# A minibinder against a CYTH domain-containing protein

The target is a CYTH domain-containing protein from Pseudomonadota.

Target sequence: MGIEIERRFLVETDAWRAAFSAGGGAARRLRQIYLAADETRTIRIRVTEGVSAALTIKLGAGLSRGEFEYAIPLADADAMAVGALGQPIDKTRHDIPLGRHTIELDVYEGALAHLVVAEIELETETDVLDLPAWLGREITGDPAYSNARLALAGRP

Starting binder: MSERQRELLERFADLLFKVAEKIAEDIAGIKDPEEKKEAAEEALSILLDAFDRWFERVLEAER

The predicted pose of the binder on its target:
């Protein structure tokens, strides 16, 4: 079981693209479906680039949450989609360096088009970050922007 | 129950077994016995809830 600590921001300009190019980072397409979601617990299946899949269980409340994640066969991910909650989330994740941290910048597609969210995973809850000027409003912990809520209810 | 529904049920059951096995491996690393028990119970509870609701949706989709 891993612990995840992250900060999340809206991004409302294209200025991040120059930083992405300069950093030589990678991008990858993600499809996510939810099998269970409540305020403190989720079960998610993520398919990466259409070729690999993982099942993630997130548990707990607060800033640091327990996480179980397991690779699963792609065929199982496809079979589970029949019972998915809400709509699948499609997005492209871009890695942008930020010192010793990485910004994971997601550009959402389809029904969530034009939504762009940056996530920065921290080592501790007290990490100090030199935030780029192109980051917008911080939405850390805002339930309207959780991926589970986006799948169930769309953009806020 | 249709042939497709049976296949989906079997695949989900196999997945649950694999996930439970991996959860057990991760939980083995938790030192506090009380914390270990709580993590196991919570993870299995949400898996069973997800299976139950998933199966209901699969039955509805057969129509």
């Amino acid at each position: 079981m891993g612990i995840e600590i992250e900060r999340r921001f809206l991004v409302e300009t294209d200025a991040w693209r120059a930083a992405f190019s300069a950093g030589g980072g990678a991008a990858r397409r993600l499809r996510q479906i939810y099998l269970a979601a409540d305020e403190t617990r989720t079960i998610r299946i993520r398919v990466t680039e259409g070729v690999s899949a993982a099942l993630t269980i997130k548990l707990g409340a607060g800033l640091s949450r327990g996480e179980f994640e397991y690779a699963i066969p792609l065929a199982d991910a496809d079979a589970m989609a029949v019972g998915a909650l809400g709509q699948p989330i499609d997005k492209t994740r871009h890695d942008i360096p930020l010192g010793r941290h990485t910004i994971e910048l997601d550009v959402y597609e389809g029904a969530l088009a034009h939504l762009v969210v940056a996530e920065i995973e921290l080592e501790t809850e007290t990490d100090v970050l030199d935030l780029p000027a192109w980051l917008g409003r911080e939405i850390t912990g805002d339930p309207a922007y959780s991926n589970a809520r986006l799948a169930l209810a769309g953009r806020p | 129950m249709s042939e497709r529904q049976r296949e989906l049920l079997e695949r989900f059951a196999d997945l649950l077994f694999k996930v439970a096995e991996k959860i057990a491996e991760d939980i083995a690393g938790i030192k506090d016995p009380e914390e270990k028990k709580e993590a196991a119970e919570e993870a299995l509870s949400i898996l069973l809830d997800a299976f139950d609701r998933w199966f209901e949706r699969v039955l509805e989709a057969e129509r």

All structures and outcomes here are computed rather than measured, and real binding may differ.

## 1. L8→F + L15→S

In the binder's first helix, L8 rests on target A79, and L15 on target I72 and M80. All told, this variant is predicted to bind more weakly than the starting design, which remains the baseline. It has no reliable placement on the target. Small, polar serine probably covers the nonpolar patch poorly, though F8 may share the blame.

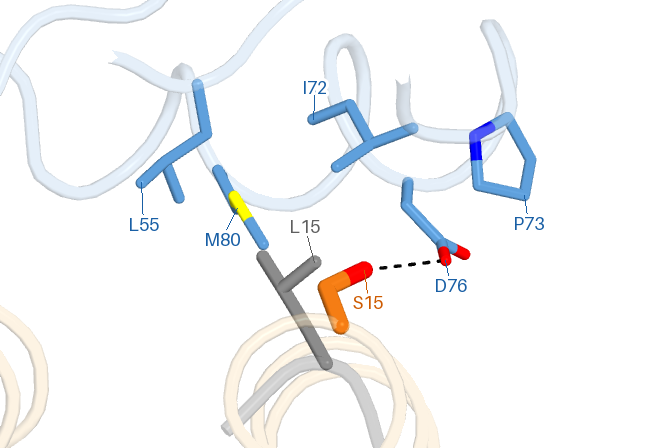
L15→S near target I72 and M80, with the old side chain gray, the new one orange and target residues blue. Throughout, dashed lines are the polar contacts of just the one model drawn; the description keeps to bonds found in a majority of the models.

## 2. R4→K + R57→L

Binder R4 grazes target V82, while R57, in the second helix, lies against target G83 and L85 and hydrogen-bonds to the G83 backbone. When binding is examined, the computed result is a loss relative to the baseline. The bound arrangement is uncertain. Leucine's side chain cannot donate a hydrogen bond, which may matter more than the conservative change to lysine.

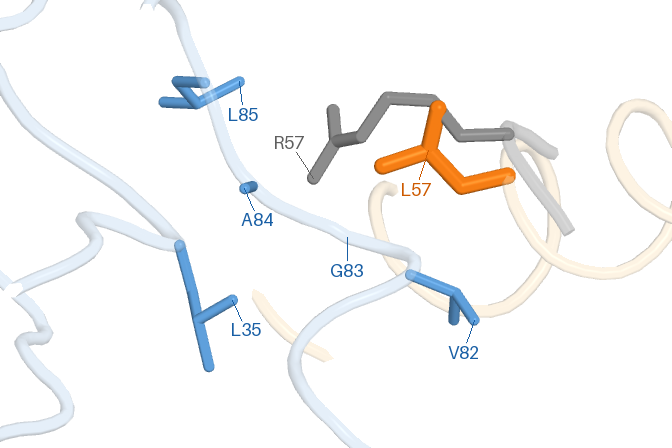
R57→L beside target G83, A84 and L85.

## 3. D26→N

Binder D26, late in the first helix, touches target F68. With D26→N installed, the design is expected to be an inferior binder. No dependable complex emerges. Asparagine keeps the size but removes the charge, so the charge may be useful, although contact with a phenyl ring does not explain why.

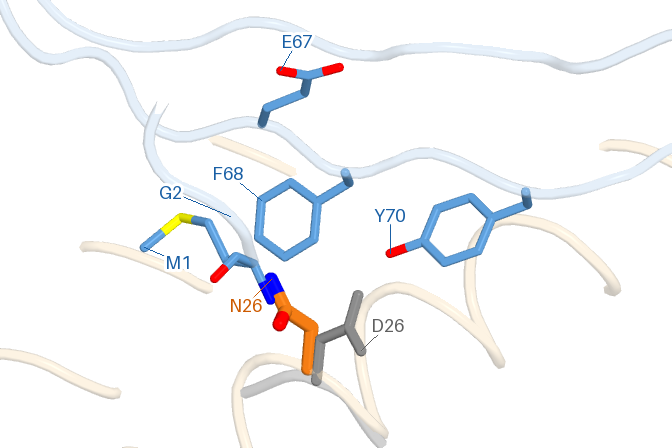
D26→N laid onto the earlier design's pose, near target F68 and Y70.

## 4. A43→V

Binder A43, in the second helix, makes no consistent contact with the target. All told, the variant is predicted to bind far more strongly, and it becomes the baseline.

Valine reaches target F68. Elsewhere, binder D26 now meets target Y70, and binder E42 and S45 gain hydrogen bonds with target R41, the former involving backbone. Two added methyl groups plausibly fill a gap beside the aromatic ring and help both helices settle.

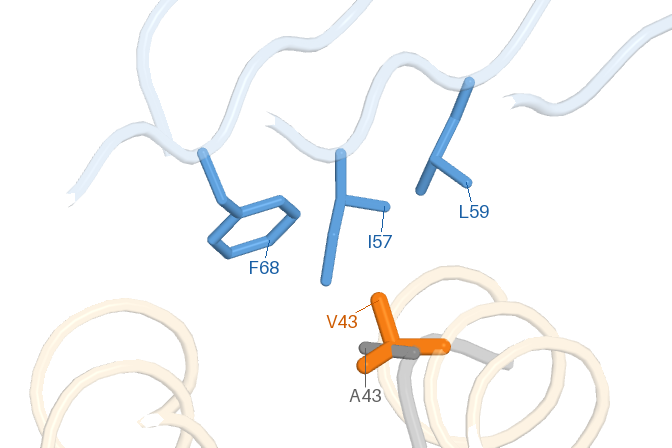
A43→V among target I57, L59 and F68.

## 5. F12→H + L15→F

In the first helix, F12 contacts target L35 and M80, and L15 contacts target I72, D76 and M80. Modelled binding shows a loss relative to the baseline.

H12 retains only target M80, while F15 adds target L55. Binder V19 leaves target Y70, and binder R57 loses its hydrogen bond to target G83 and its contact with L85. Added polarity at one position or added bulk at the other may disturb the wider fit.

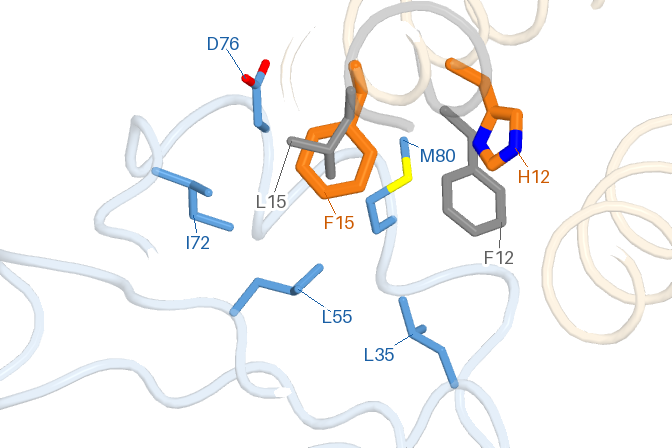
F12→H + L15→F near target L35, L55, I72 and M80.

## 6. A39→W + E42→Y

In the second helix, A39 brushes target F68, while E42 touches target R41 and L59 and shares a backbone hydrogen bond with R41. With both mutations installed, the binder is predicted to be inferior.

W39 spreads over target M1, L59 and F68, but Y42 keeps only L59. Target R41 loses its bonds with binder positions 42 and 45 and lies near the like-charged binder R53. Disruption around this arginine may outweigh the new packing.

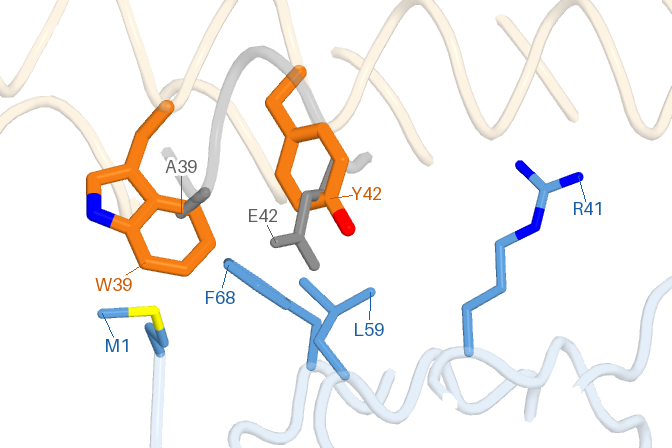
A39→W + E42→Y with target M1, R41, L59 and F68.

## 7. L8→E + A50→I

Binder L8 sits on target A79, and A50, on the second helix, sits on target L35. Overall, this variant is expected to bind far more weakly. It cannot be positioned with confidence. A charge against a nonpolar surface and a branched side chain in an alanine-sized space are both plausible causes.

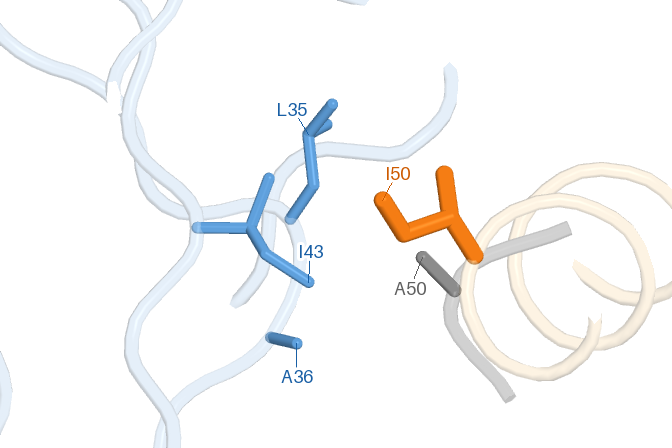
A50→I beside target L35, A36 and I43.

## 8. F12→L + V58→A

Binder F12 spans target L35 and M80, while V58, near the end of the second helix, meets target V82. The computed result for binding is a large loss relative to the baseline.

L12 holds only target M80, and A58 scarcely reaches target V82. Binder W54 picks up target L35, but binder A50 loses it. Shrinking two hydrophobic side chains probably leaves this end of the interface underfilled.

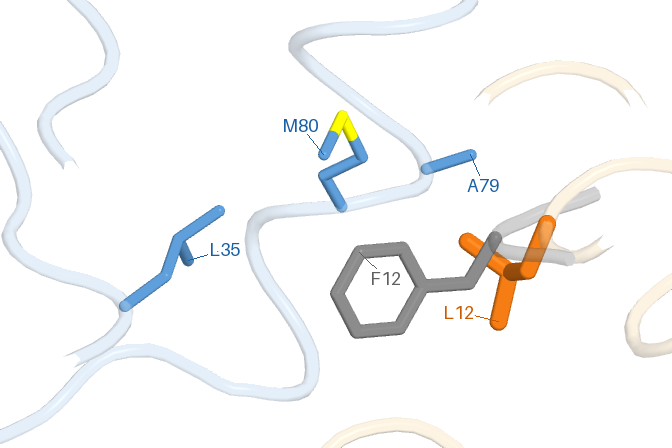
F12→L near target L35, A79 and M80.

## 9. F12→W + I30→E

Binder F12 lies against target L35 and M80, whereas I30, in the connecting loop, has no lasting target contact. With these mutations, the design is predicted to be a far inferior binder.

W12 keeps only target M80. New hydrogen bonds to the target backbone appear, but binder I23 and D26 lose contacts at target F68 and Y70. The larger ring may displace the first helix, or glutamate may unsettle the loop.

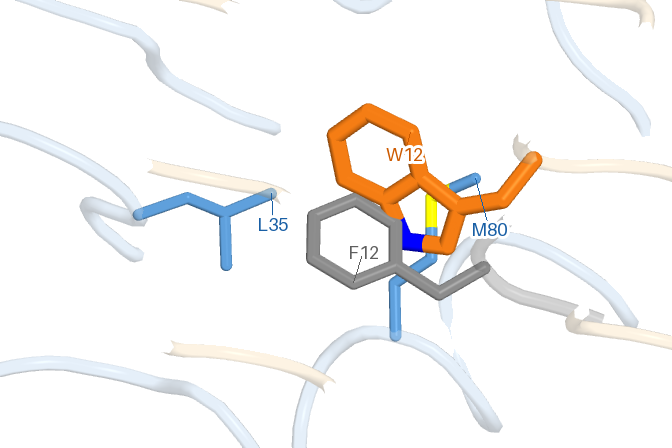
F12→W beside target L35 and M80.

## 10. E35→Q + A39→V

Early in the second helix, E35 rests on target M1 and A39 skims target F68. All told, the variant is predicted to bind more strongly, and both mutations join the baseline.

Q35 only brushes target M1, while V39 nestles against target M1, L59 and F68. Tryptophan reached the same residues in variant 6, but here no bonds to target R41 are lost. The added packing is the likely benefit, although removing the charge at binder position 35 could contribute.

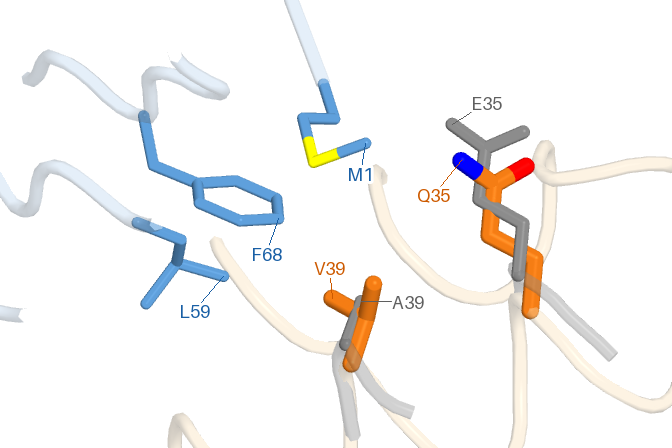
E35→Q + A39→V with target M1, L59 and F68.

## 11. E42→K + R57→G

Binder E42 shares a backbone hydrogen bond with target R41. Binder R57 now bonds to the backbones of target L35 and G83 and lies along G83, A84 and L85. When binding is modelled, the result is a large loss relative to the baseline.

K42 preserves the backbone bond, but G57 merely grazes target V82. Losing the arginine's contacts seems costly, though glycine may also loosen the helix, and lysine brings positive charge toward target R41.

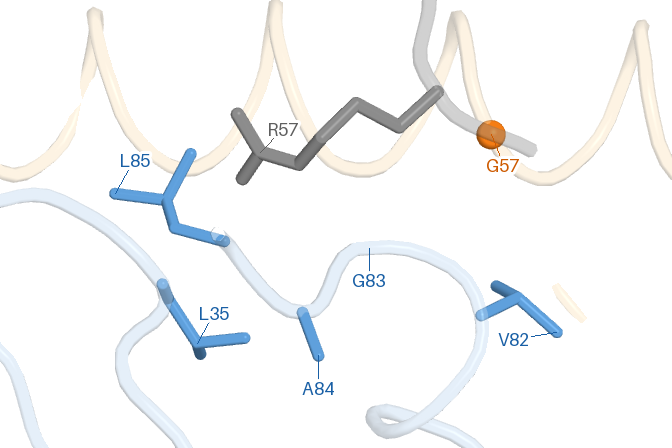
R57→G near target L35, V82, G83 and L85.

## 12. Q35→L

Binder Q35 has only a glancing contact with target M1. With Q35→L installed, the binder is expected to be about equivalent, and the baseline keeps glutamine. Leucine touches M1 just as lightly, and binder L47 loses target I57. This position is probably too peripheral to reward hydrophobicity.

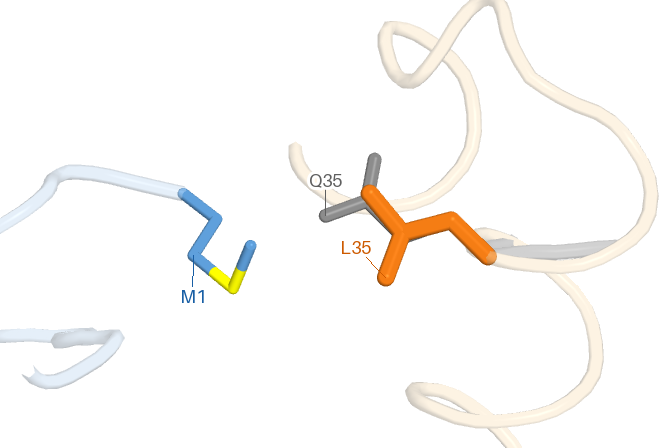
Q35→L beside target M1.

## 13. V43→E

Binder V43 presses against target F68. In sum, the variant is predicted to bind far more weakly. No trustworthy placement is found. Burying a carboxylate beside a phenyl ring would strip away its water with little in return, which fits the predicted benefit of valine here.

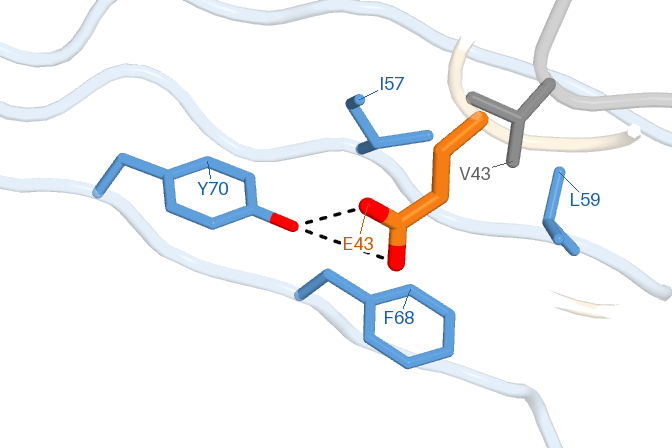
V43→E among target I57, L59, F68 and Y70.

## 14. E42→Y

Binder E42, which shares a backbone hydrogen bond with target R41, is now mutated alone. The predicted result for binding is a loss relative to the baseline.

Tyrosine trades that bond for contact with target L59. Binder V39 loses target M1 and F68, and binder I46 loses target A36. The ring may push its neighbors out of place, so the outcome of variant 6 need not reflect its tryptophan.

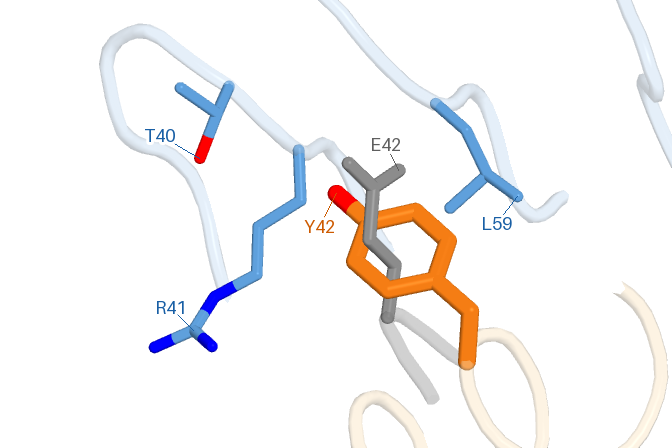
E42→Y near target T40, R41 and L59.

## 15. I46→M

Midway along the second helix, I46 contacts target A36, R41, T42 and I43. With methionine installed, the binder is predicted to be roughly equivalent, and isoleucine stays.

M46 keeps target R41 and I43 and exchanges the others for I57 and L59. Binder L47 and A50 lose packing, and binder E42 swaps its backbone bond for packing on target R41. Gains and losses apparently balance.

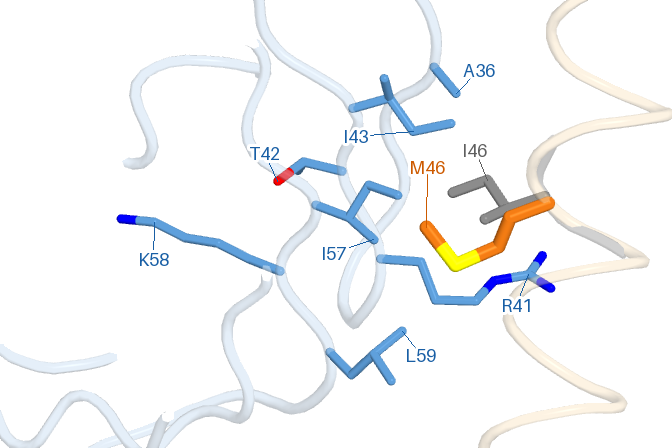
I46→M among target A36, R41, I43, I57 and L59.

## 16. R53→N + W54→F

In the second helix, R53 has no settled target contact, while W54 lies on target M80 and G83 and hydrogen-bonds to the M80 backbone. All told, the variant is predicted to bind more strongly, and both mutations are kept.

N53 bonds to the backbone of target L35 and touches L85. F54 gives up the indole hydrogen bond but adds target V82, and binder R57 bonds to the target A84 backbone. These gains seem to outweigh some lost packing, including binder F12 on target L35, and the approach of binder D49 to the like-charged target D38. Neither mutation can be credited alone.

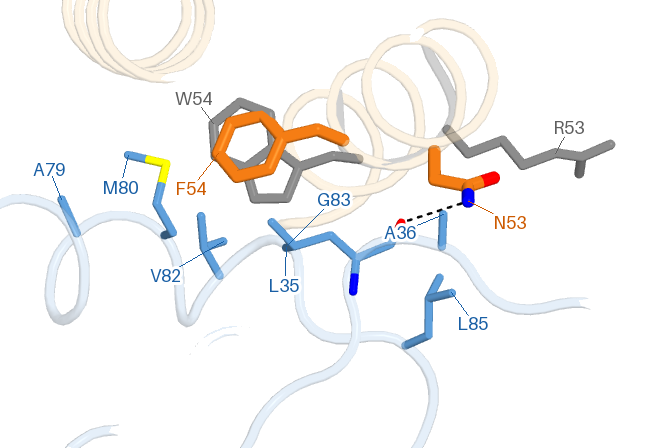
R53→N + W54→F near target L35, M80, V82 and L85.

## The resulting design

The best design overall carries E35→Q + A39→V + A43→V + R53→N + W54→F, all in the second helix, and is predicted to bind far better than the start.

Final binder: MSERQRELLERFADLLFKVAEKIAEDIAGIKDPEQKKEVAEEVLSILLDAFDNFFERVLEAER

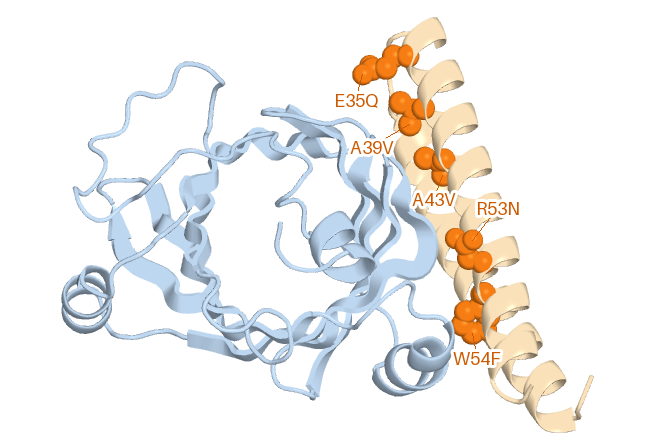
The final complex, with the target pale blue, the binder pale orange and side chains that differ from the start as orange spheres.

## What the target asks of a binder

The predictions favor compact hydrophobic side chains around target F68. Valine at binder position 43 has the clearest support, and valine at 39 probably helps. Around target M80, they favor binder F12, L15 and F54, although these positions were changed only in paired mutations. Binder position 46 accepts isoleucine or methionine, and position 35 accepts glutamine or leucine.

Polar residues complete the favored interface: binder D26 beside target Y70, binder E42 and S45 at target R41, and binder R11 in a salt bridge with target D76. Binder N53 and R57 supply hydrogen bonds to the target backbone.

The predictions argue against glutamate at binder position 43, tyrosine at 42 and asparagine at 26. Paired mutations also caution against replacing binder L8, F12, L15 or R57, enlarging A50 or trimming V58. An added contact appears most useful when the packing and hydrogen bonds around it survive.